The target is a DUF2750 domain-containing protein from Thalassospira.

Target sequence: MSDVASEHPNDNRYREFLQEVGKWEGLWGLFHHGWLLHTHEGQTFCPLFATRDAAQRWGASIRTNHVAGAITLVDVIEHLIPDWQSQNIMAGICPTPALGPVLIRPDKLSAYLLGALKAAMTVQFGRKS

Starting nanobody, numbered sequentially along the chain: QVQLVESGGGSVQAGGSLRLSCAASGNTDSIDAIGWFRQGPGKEREGVASIFRRLDLPYYTDSVKGRFTISQDNAKNTIYLQMNSLKPEDTAMYFCAGREKPLNLLSGKKEFEYWGRGTQVTVSS

Co-folded model of the target and the binder:
């Protein structure tokens, strides 16, 4: 797949996203009686963000009434990802007003989030008591 | 609030097996991960294994992978550590510890806050 808009900058955004969400074991979406789904150029995705401010800025740029909402990585893996898989919805990582999201399949995102949880535990095992 | 009680420690020859239990009581629904830590003579306390309770997802430190298995029985609020192929280096006081869910994602702490009193494991050659 030749999505040149997501080659190098998307690798950095996705890596940074995983590092940040792993630190507190949670992430942000846009919520109003359900998590926002956005369709752009025929592709439907759920936007996900590492910070509340990033979610708010992008939400404002598309003029949504959804508000930034936090959700744990455990809840994303257990509850959201299976629904996205069954409905052919992609995860859209860290869109900004200037850049589209890094699109990731739900099963691939699940594997990476599980890895982030394990990495967070490695840090906690190394902490002094 | 949350109490953790270890059992199953003892003395065993190298190559033997022991099964540790950690019985949890109190407000255990607030605990998202339970782990085992150990402290050997003259050493700092180190993590051994943990489990994310909702995902039933285990994590192991490298020195015990393939030899130790962590599991849970949620009906009994008990976490187990099966220790096989024990080595003298595994000799330590073993502690069960619990990590509470954050009350608020922005203010939550990801630390093991509840600790048992420990159970001794001694592996002789």
């Amino acid at each position: 797949m030749s999505d040149v808009a997501s080659e190098h900058p998307n690798d950095n955004r996705y890596r940074e996203f995983l590092q940040e969400v792993g630190k507190w074991e949670g992430l942000w979406g846009l919520f109003h009686h359900g998590w926002l789904l956005h369709t752009h150029e025929g592709q439907t995705f759920c936007p996900l963000f590492a910070t509340r401010d990033a979610a708010q800025r992008w939400g404002a740029s598309i003029r949504t009434n959804h508000v930034a909402g936090a959700i744990t990585l455990v809840d994303v893996i257990e509850h959201l990802i299976p629904d996205w898989q069954s409905q052919n919805i992609m995860a859209g990582i860290c869109p900004t007003p200037a850049l589209g999201p890094v699109l990731i399949r739900p099963d691939k995102l699940s594997a990476y989030l599980l890895g982030a949880l394990k990495a967070a535990m490695t840090v906690q095992f190394g902490r002094k008591s | 609030q949350v109490q953790l009680v270890e059992s199953g420690g003892g003395s065993v020859q190298a190559g033997g097996s022991l099964r540790l239990s950690c019985a949890a009581s109190g407000n255990t629904d607030s605990i998202d991960a339970i782990g085992w830590f150990r402290q050997g003579p003259g050493k700092e306390r180190e993590g051994v294994a943990s489990i994310f309770r909702r995902l039933d997802l285990p994590y192991y430190t490298d020195s015990v992978k393939g030899r130790f298995t962590i599991s849970q029985d949620n009906a009994k609020n008990t976490i187990y550590l099966q220790m096989n192929s024990l080595k003298p280096e595994d000799t330590a006081m073993y502690f069960c510890a619990g990590r509470e869910k954050p009350l608020n994602l922005l203010s939550g702490k990801k630390e093991f806050e509840y600790w048992g009193r420990g159970t001794q494991v001694t592996v002789s050659s």

All structures and binding effects described here are predicted by computer, not measured in a laboratory.

## Mutant 1: P102->I/G108->P

The predicted effect of P102->I/G108->P, both in CDR3, is positive. Neither old residue touches the target consistently, whereas I102 rests against target E25 and P108 against target W24. Covering this surface with nonpolar side chains probably helps, although the two contributions cannot be separated. This mutant becomes the reference, the design on which further swaps are made and judged.

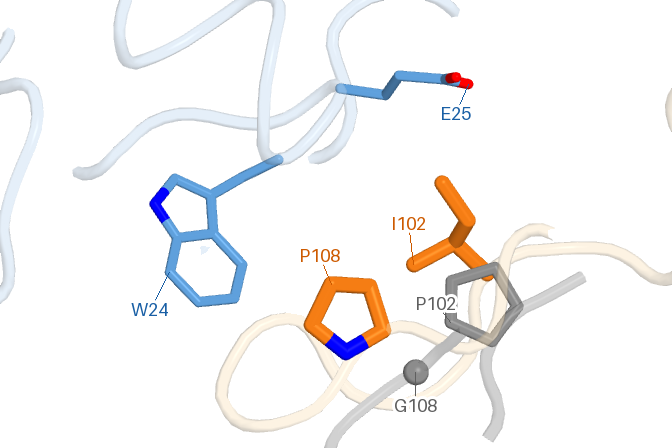
P102->I/G108->P beside target W24 and E25, with old side chains gray, new ones orange and target residues blue. Each close-up shows one of several predicted models, with close polar atoms joined by dashes; the description keeps to bonds found in a majority of the models.

## Mutant 2: L57->D/Y59->F/F112->G

L57->D/Y59->F/F112->G scores below the reference and is dropped. In CDR2, D57 forms a salt bridge with target K118 but gives up L117. F59 loses the tyrosine's packing against target M121, T122 and F125, along with its hydrogen bond to T122. In CDR3, G112 no longer reaches target M121, and the binder shifts. A salt bridge seems a poor exchange for this hydrophobic packing.

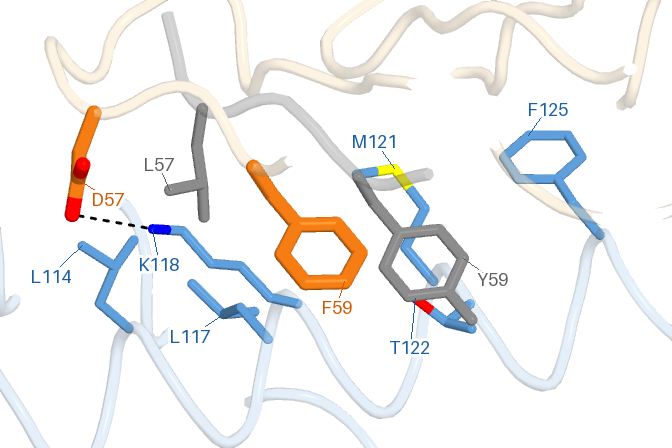
Y59->F/L57->D with target L114, L117, K118, M121, T122 and F125.

## Mutant 3: P58->V/L106->Y

P58->V/L106->Y is predicted to bind much more weakly and is set aside. CDR2 position 58 only grazes target K118, as either proline or valine. In CDR3, Y106 keeps the contact with target W28 and adds packing and a hydrogen bond with target R52. These contacts do not explain the drop.

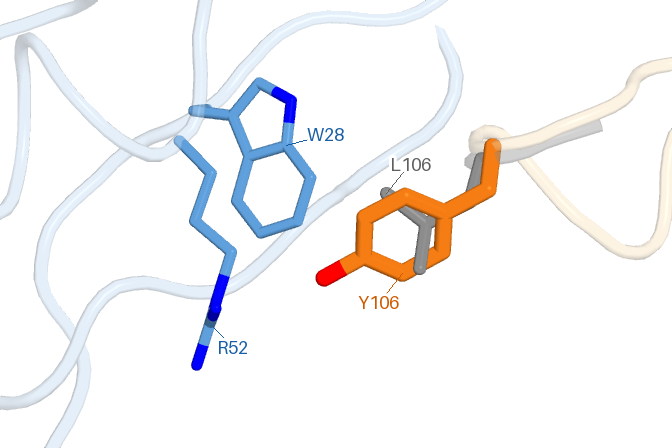
L106->Y with target W28 and R52.

## Mutant 4: S50->N/Y59->H/F112->Y

S50->N/Y59->H/F112->Y ranks far lower, so the reference stays. In CDR2, N50 still meets target M121 and F125, and H59 preserves the hydrogen bond to target T122. However, Y112 only brushes target M121, and binder L57 loses target L117. Each new side chain is more polar or bulkier, which may suit this largely hydrophobic helix face poorly.

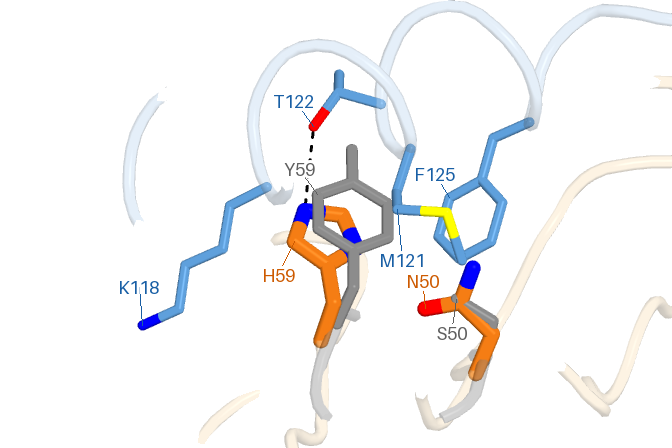
Y59->H/S50->N with target K118, M121, T122 and F125.

## Mutant 5: L55->I/K110->E/E111->P

L55->I/K110->E/E111->P scores about level with the reference and is not kept. In CDR2, I55 covers target V74 and I77 as leucine does, a natural fit for a similar aliphatic side chain. In CDR3, E110 loses the lysine's contacts with target K23 and E25 and the backbone hydrogen bond to Q124. A new bond from the binder's K109 backbone to target R127 may compensate.

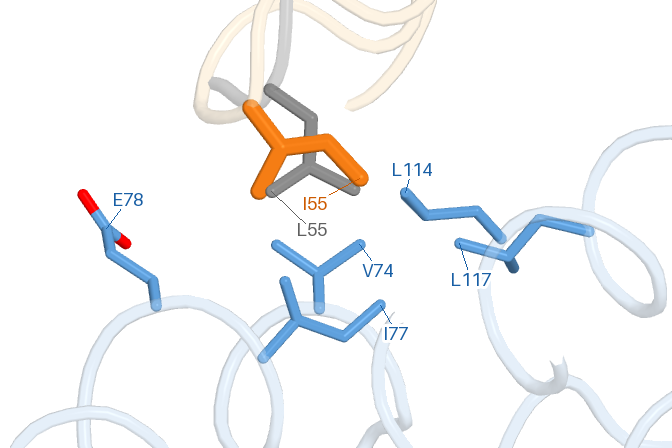
L55->I with target V74, I77, E78, L114 and L117.

## Mutant 6: L55->K/I102->M/K110->T

For L55->K/I102->M/K110->T, the predicted effect is strongly negative, and the reference stands. K55 leaves target V74 and I77 for a salt bridge with E78, while binder R54 loses its own bridge to that residue. M102 adds contact with target W24, and T110 trades target K23 and E25 for R127. Placing a charge at the hydrophobic site of position 55 is a plausible cause.

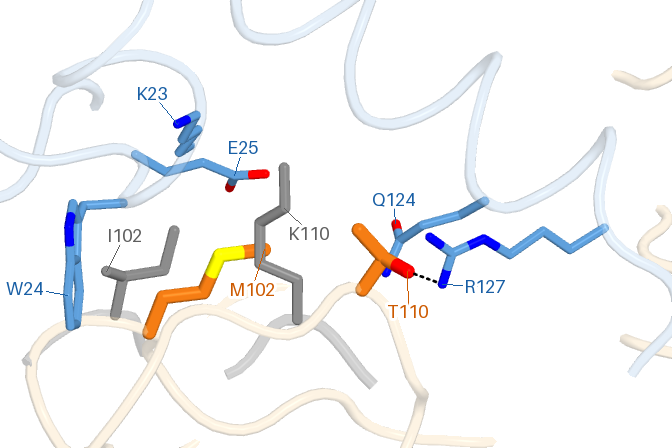
K110->T/I102->M with target K23, W24, E25, Q124 and R127, the old binder overlaid on the new pose.

## Mutant 7: S50->G/L55->A/K110->G

S50->G/L55->A/K110->G scores far below the reference and is discarded. Every swap shortens a side chain. G50 loses target M121, A55 loses target I77 and only skims V74 and E78, and G110 retains just a faint contact with target Q124. Lost packing is the likely cost, but this mutant alone cannot locate it.

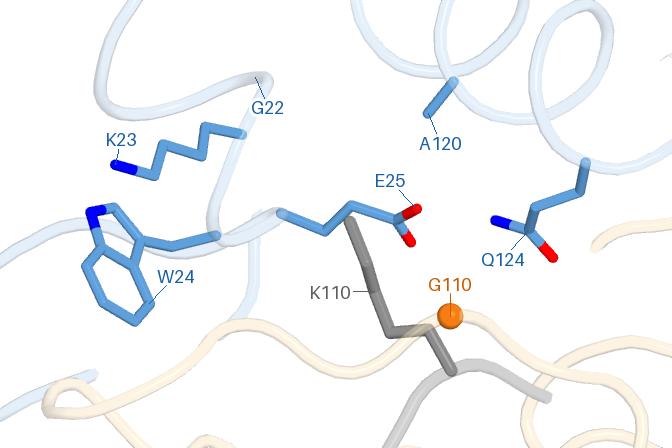
K110->G with target K23, W24, E25 and Q124.

## Mutant 8: S50->N/L55->Q/F112->P

With S50->N/L55->Q/F112->P, the design ranks far lower and is dropped. It cannot be placed reliably on the target, so its new contacts are unknown. The old residues cover target V74, I77, M121 and F125, and disturbing that hydrophobic surface is only a tentative explanation.

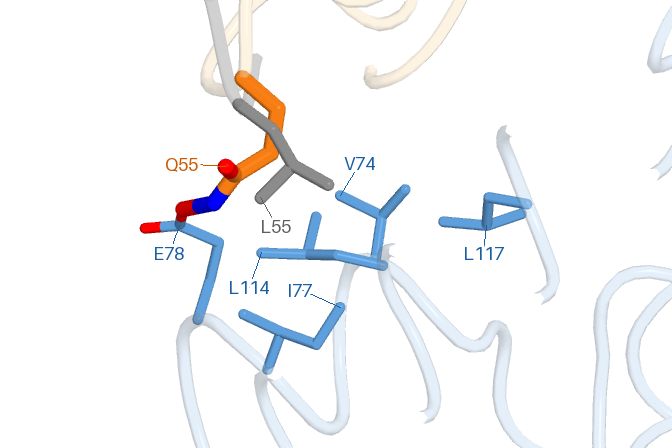
L55->Q with target V74, I77, E78, L114 and L117.

## Mutant 9: S50->G

Alone, S50->G has a roughly neutral predicted effect, and serine stays. Glycine gives up most of the contact with target M121 and F125, apparently at little cost. Mutant 7's drop therefore probably involves its other swaps, with L55->A the stronger suspect because mutant 5 tolerates replacing binder K110.

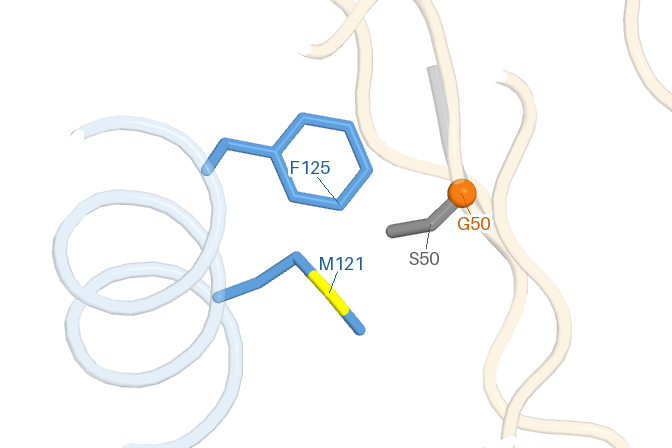
S50->G with target M121 and F125.

## Mutant 10: R54->Y/L55->Y/P108->A

R54->Y/L55->Y/P108->A is predicted to bind far more weakly and is not kept. In CDR2, Y54 retains target V74 but loses the arginine's salt bridges to D75 and E78 and its hydrogen bond to H79. A108 loses target W24. Y55 reaches further than leucine, to target L114 and L117, yet that seems insufficient to offset the lost charge pairing and loop contact.

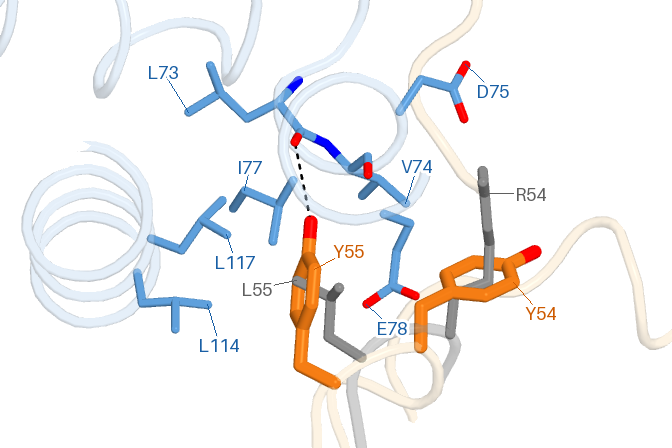
L55->Y/R54->Y with target V74, D75, I77, E78, L114 and L117.

## Mutant 11: Y59->F/L105->R

Y59->F/L105->R ranks lower, leaving the reference unchanged. F59 keeps the tyrosine's packing but lacks the hydroxyl that bonds to target T122. In CDR3, L105 lies against target strand residues G26, A70 and I71, whereas arginine finds no stable partner. Either the missing hydrogen bond or the vacated nonpolar patch could be responsible.

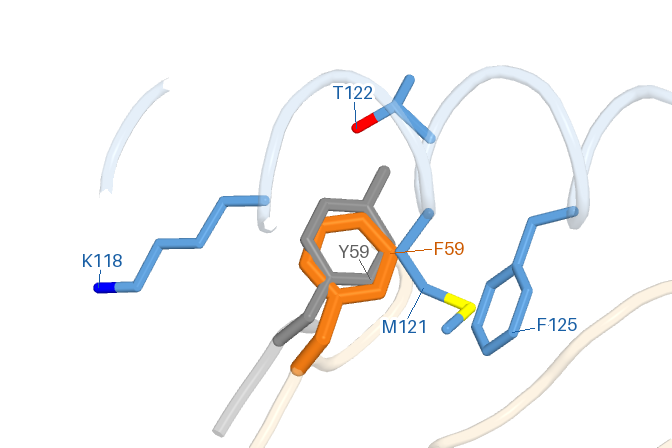
Y59->F with target K118, M121, T122 and F125.

## Mutant 12: D32->E

The CDR1 swap D32->E is predicted to bind more tightly and becomes the reference. Aspartate sits close to target E25, another negative charge. Glutamate, one methylene longer, rests against target V74 instead. Because the charge is unchanged, the gain probably comes from reach, which both eases repulsion and adds packing.

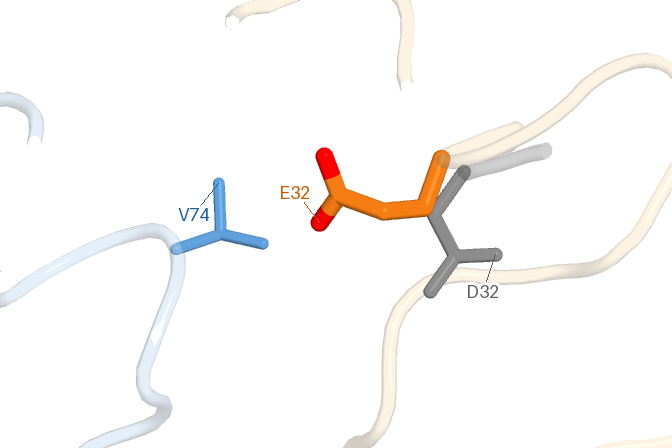
D32->E with target V74.

## Mutant 13: P58->H

P58->H scores far below the new reference, so proline stays. Both residues merely graze target K118, although neighbouring binder Y59 loses its hydrogen bond to target T122. Direct contacts hardly explain so large a drop. Since mutant 3 also replaces this proline and falls sharply, its rigid ring may hold CDR2 in shape.

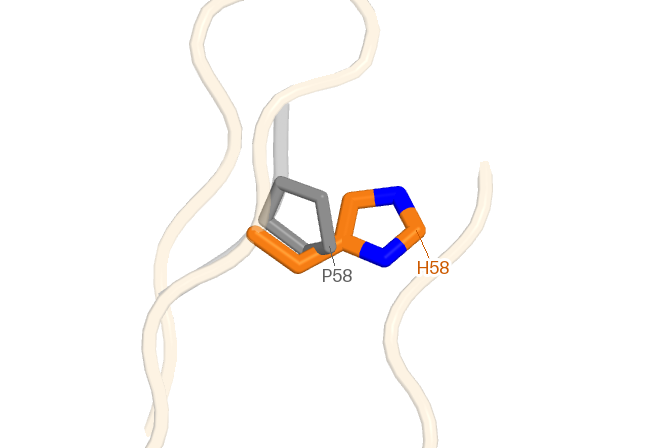
P58->H, with no target residue near enough to draw.

## Mutant 14: F52->L/L57->Y/L105->S

The predicted effect of F52->L/L57->Y/L105->S is strongly negative, and none of it is retained. In CDR2, L52 loses target M121, while Y57 loses target L117 and K118. S105 abandons the target's G26, A70 and I71 patch. Hydrophobic side chains apparently need a matching size and shape here, though no single swap can be blamed.

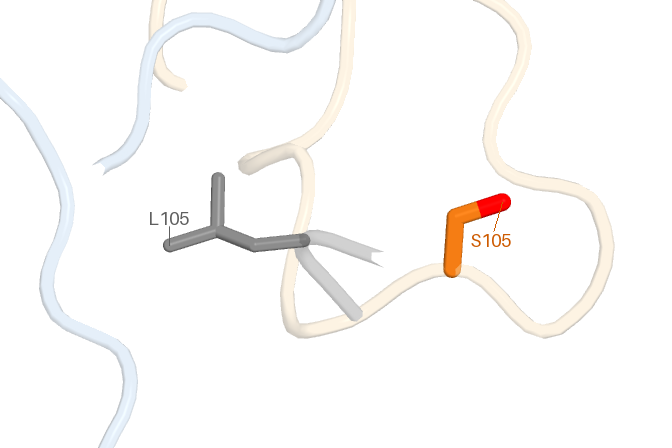
L105->S, with the old binder overlaid on the new pose and no target residue near enough to draw.

## Mutant 15: F52->Y/L106->W

F52->Y/L106->W ranks lower and is set aside. Binder Y52 keeps target L117 and M121 and adds a hydrogen bond to E25. W106 meets target W28 and R52, just as leucine does. The contacts show no clear loss, but burying a hydroxyl or accommodating a larger ring may carry a cost.

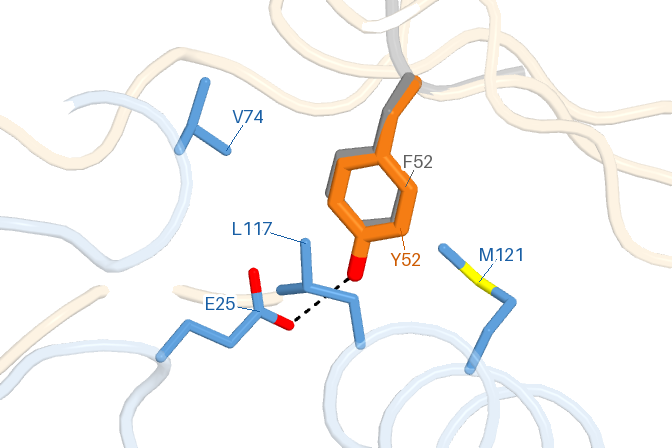
F52->Y with target E25, V74, L117 and M121.

## Mutant 16: A33->P/K109->P/E111->P

A33->P/K109->P/E111->P scores above the reference and replaces it. The old residues make little or no target contact. Now P33 in CDR1 meets target M121, while in CDR3, P109 lies against target W24 and E25, and P111 against target R127. Binder L105 moves from target I71 to L27 and W28, and binder L106 loses W28. The prolines may stiffen the loops as well as add packing, but their separate effects are unknown.

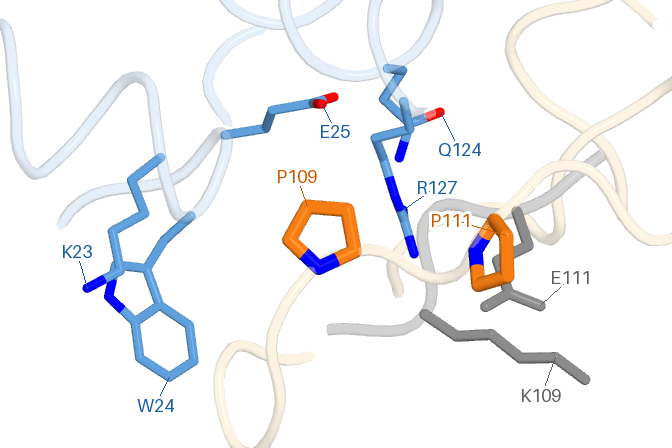
K109->P/E111->P with target K23, W24, E25, Q124 and R127.

## The resulting design

Mutant 16 is the best overall. It carries D32->E/A33->P/P102->I/G108->P/K109->P/E111->P, ranks far higher than the starting nanobody and has a confidently predicted interface.

Final sequence: QVQLVESGGGSVQAGGSLRLSCAASGNTDSIEPIGWFRQGPGKEREGVASIFRRLDLPYYTDSVKGRFTISQDNAKNTIYLQMNSLKPEDTAMYFCAGREKILNLLSPPKPFEYWGRGTQVTVSS

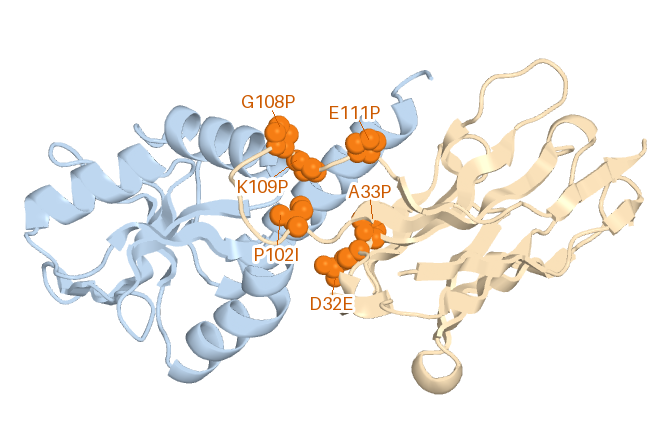
The whole final complex, with the target pale blue, the binder pale orange and side chains that differ from the start as orange spheres.

## What the predictions favor

Against the target helix running from L114 to F125, the predictions favor well-fitted hydrophobic side chains: binder F52, L57, Y59 and F112, with Y59 also bonding to target T122. Framework F37 touches this helix too but is untested. At the target's V74 to E78 helix, they favor a medium-sized aliphatic residue at binder position 55, a positive R54 facing the acidic residues, and glutamate over aspartate at binder position 32.

Around target W24 to W28, they favor a nonpolar CDR3 surface of I102, L105, P108 and P109, alongside the salt bridge from binder R99 to target E25. Binder P33 and P111 extend the packing to target M121 and R127. All the gains come from positions that start with little favorable contact.

The clearest thing to avoid is replacing binder P58, however slight its contact looks. The combined swaps also argue, less directly, against charges at binder positions 55, 57 or 105, against shrinking the hydrophobic contact residues, and against large aromatics at 106.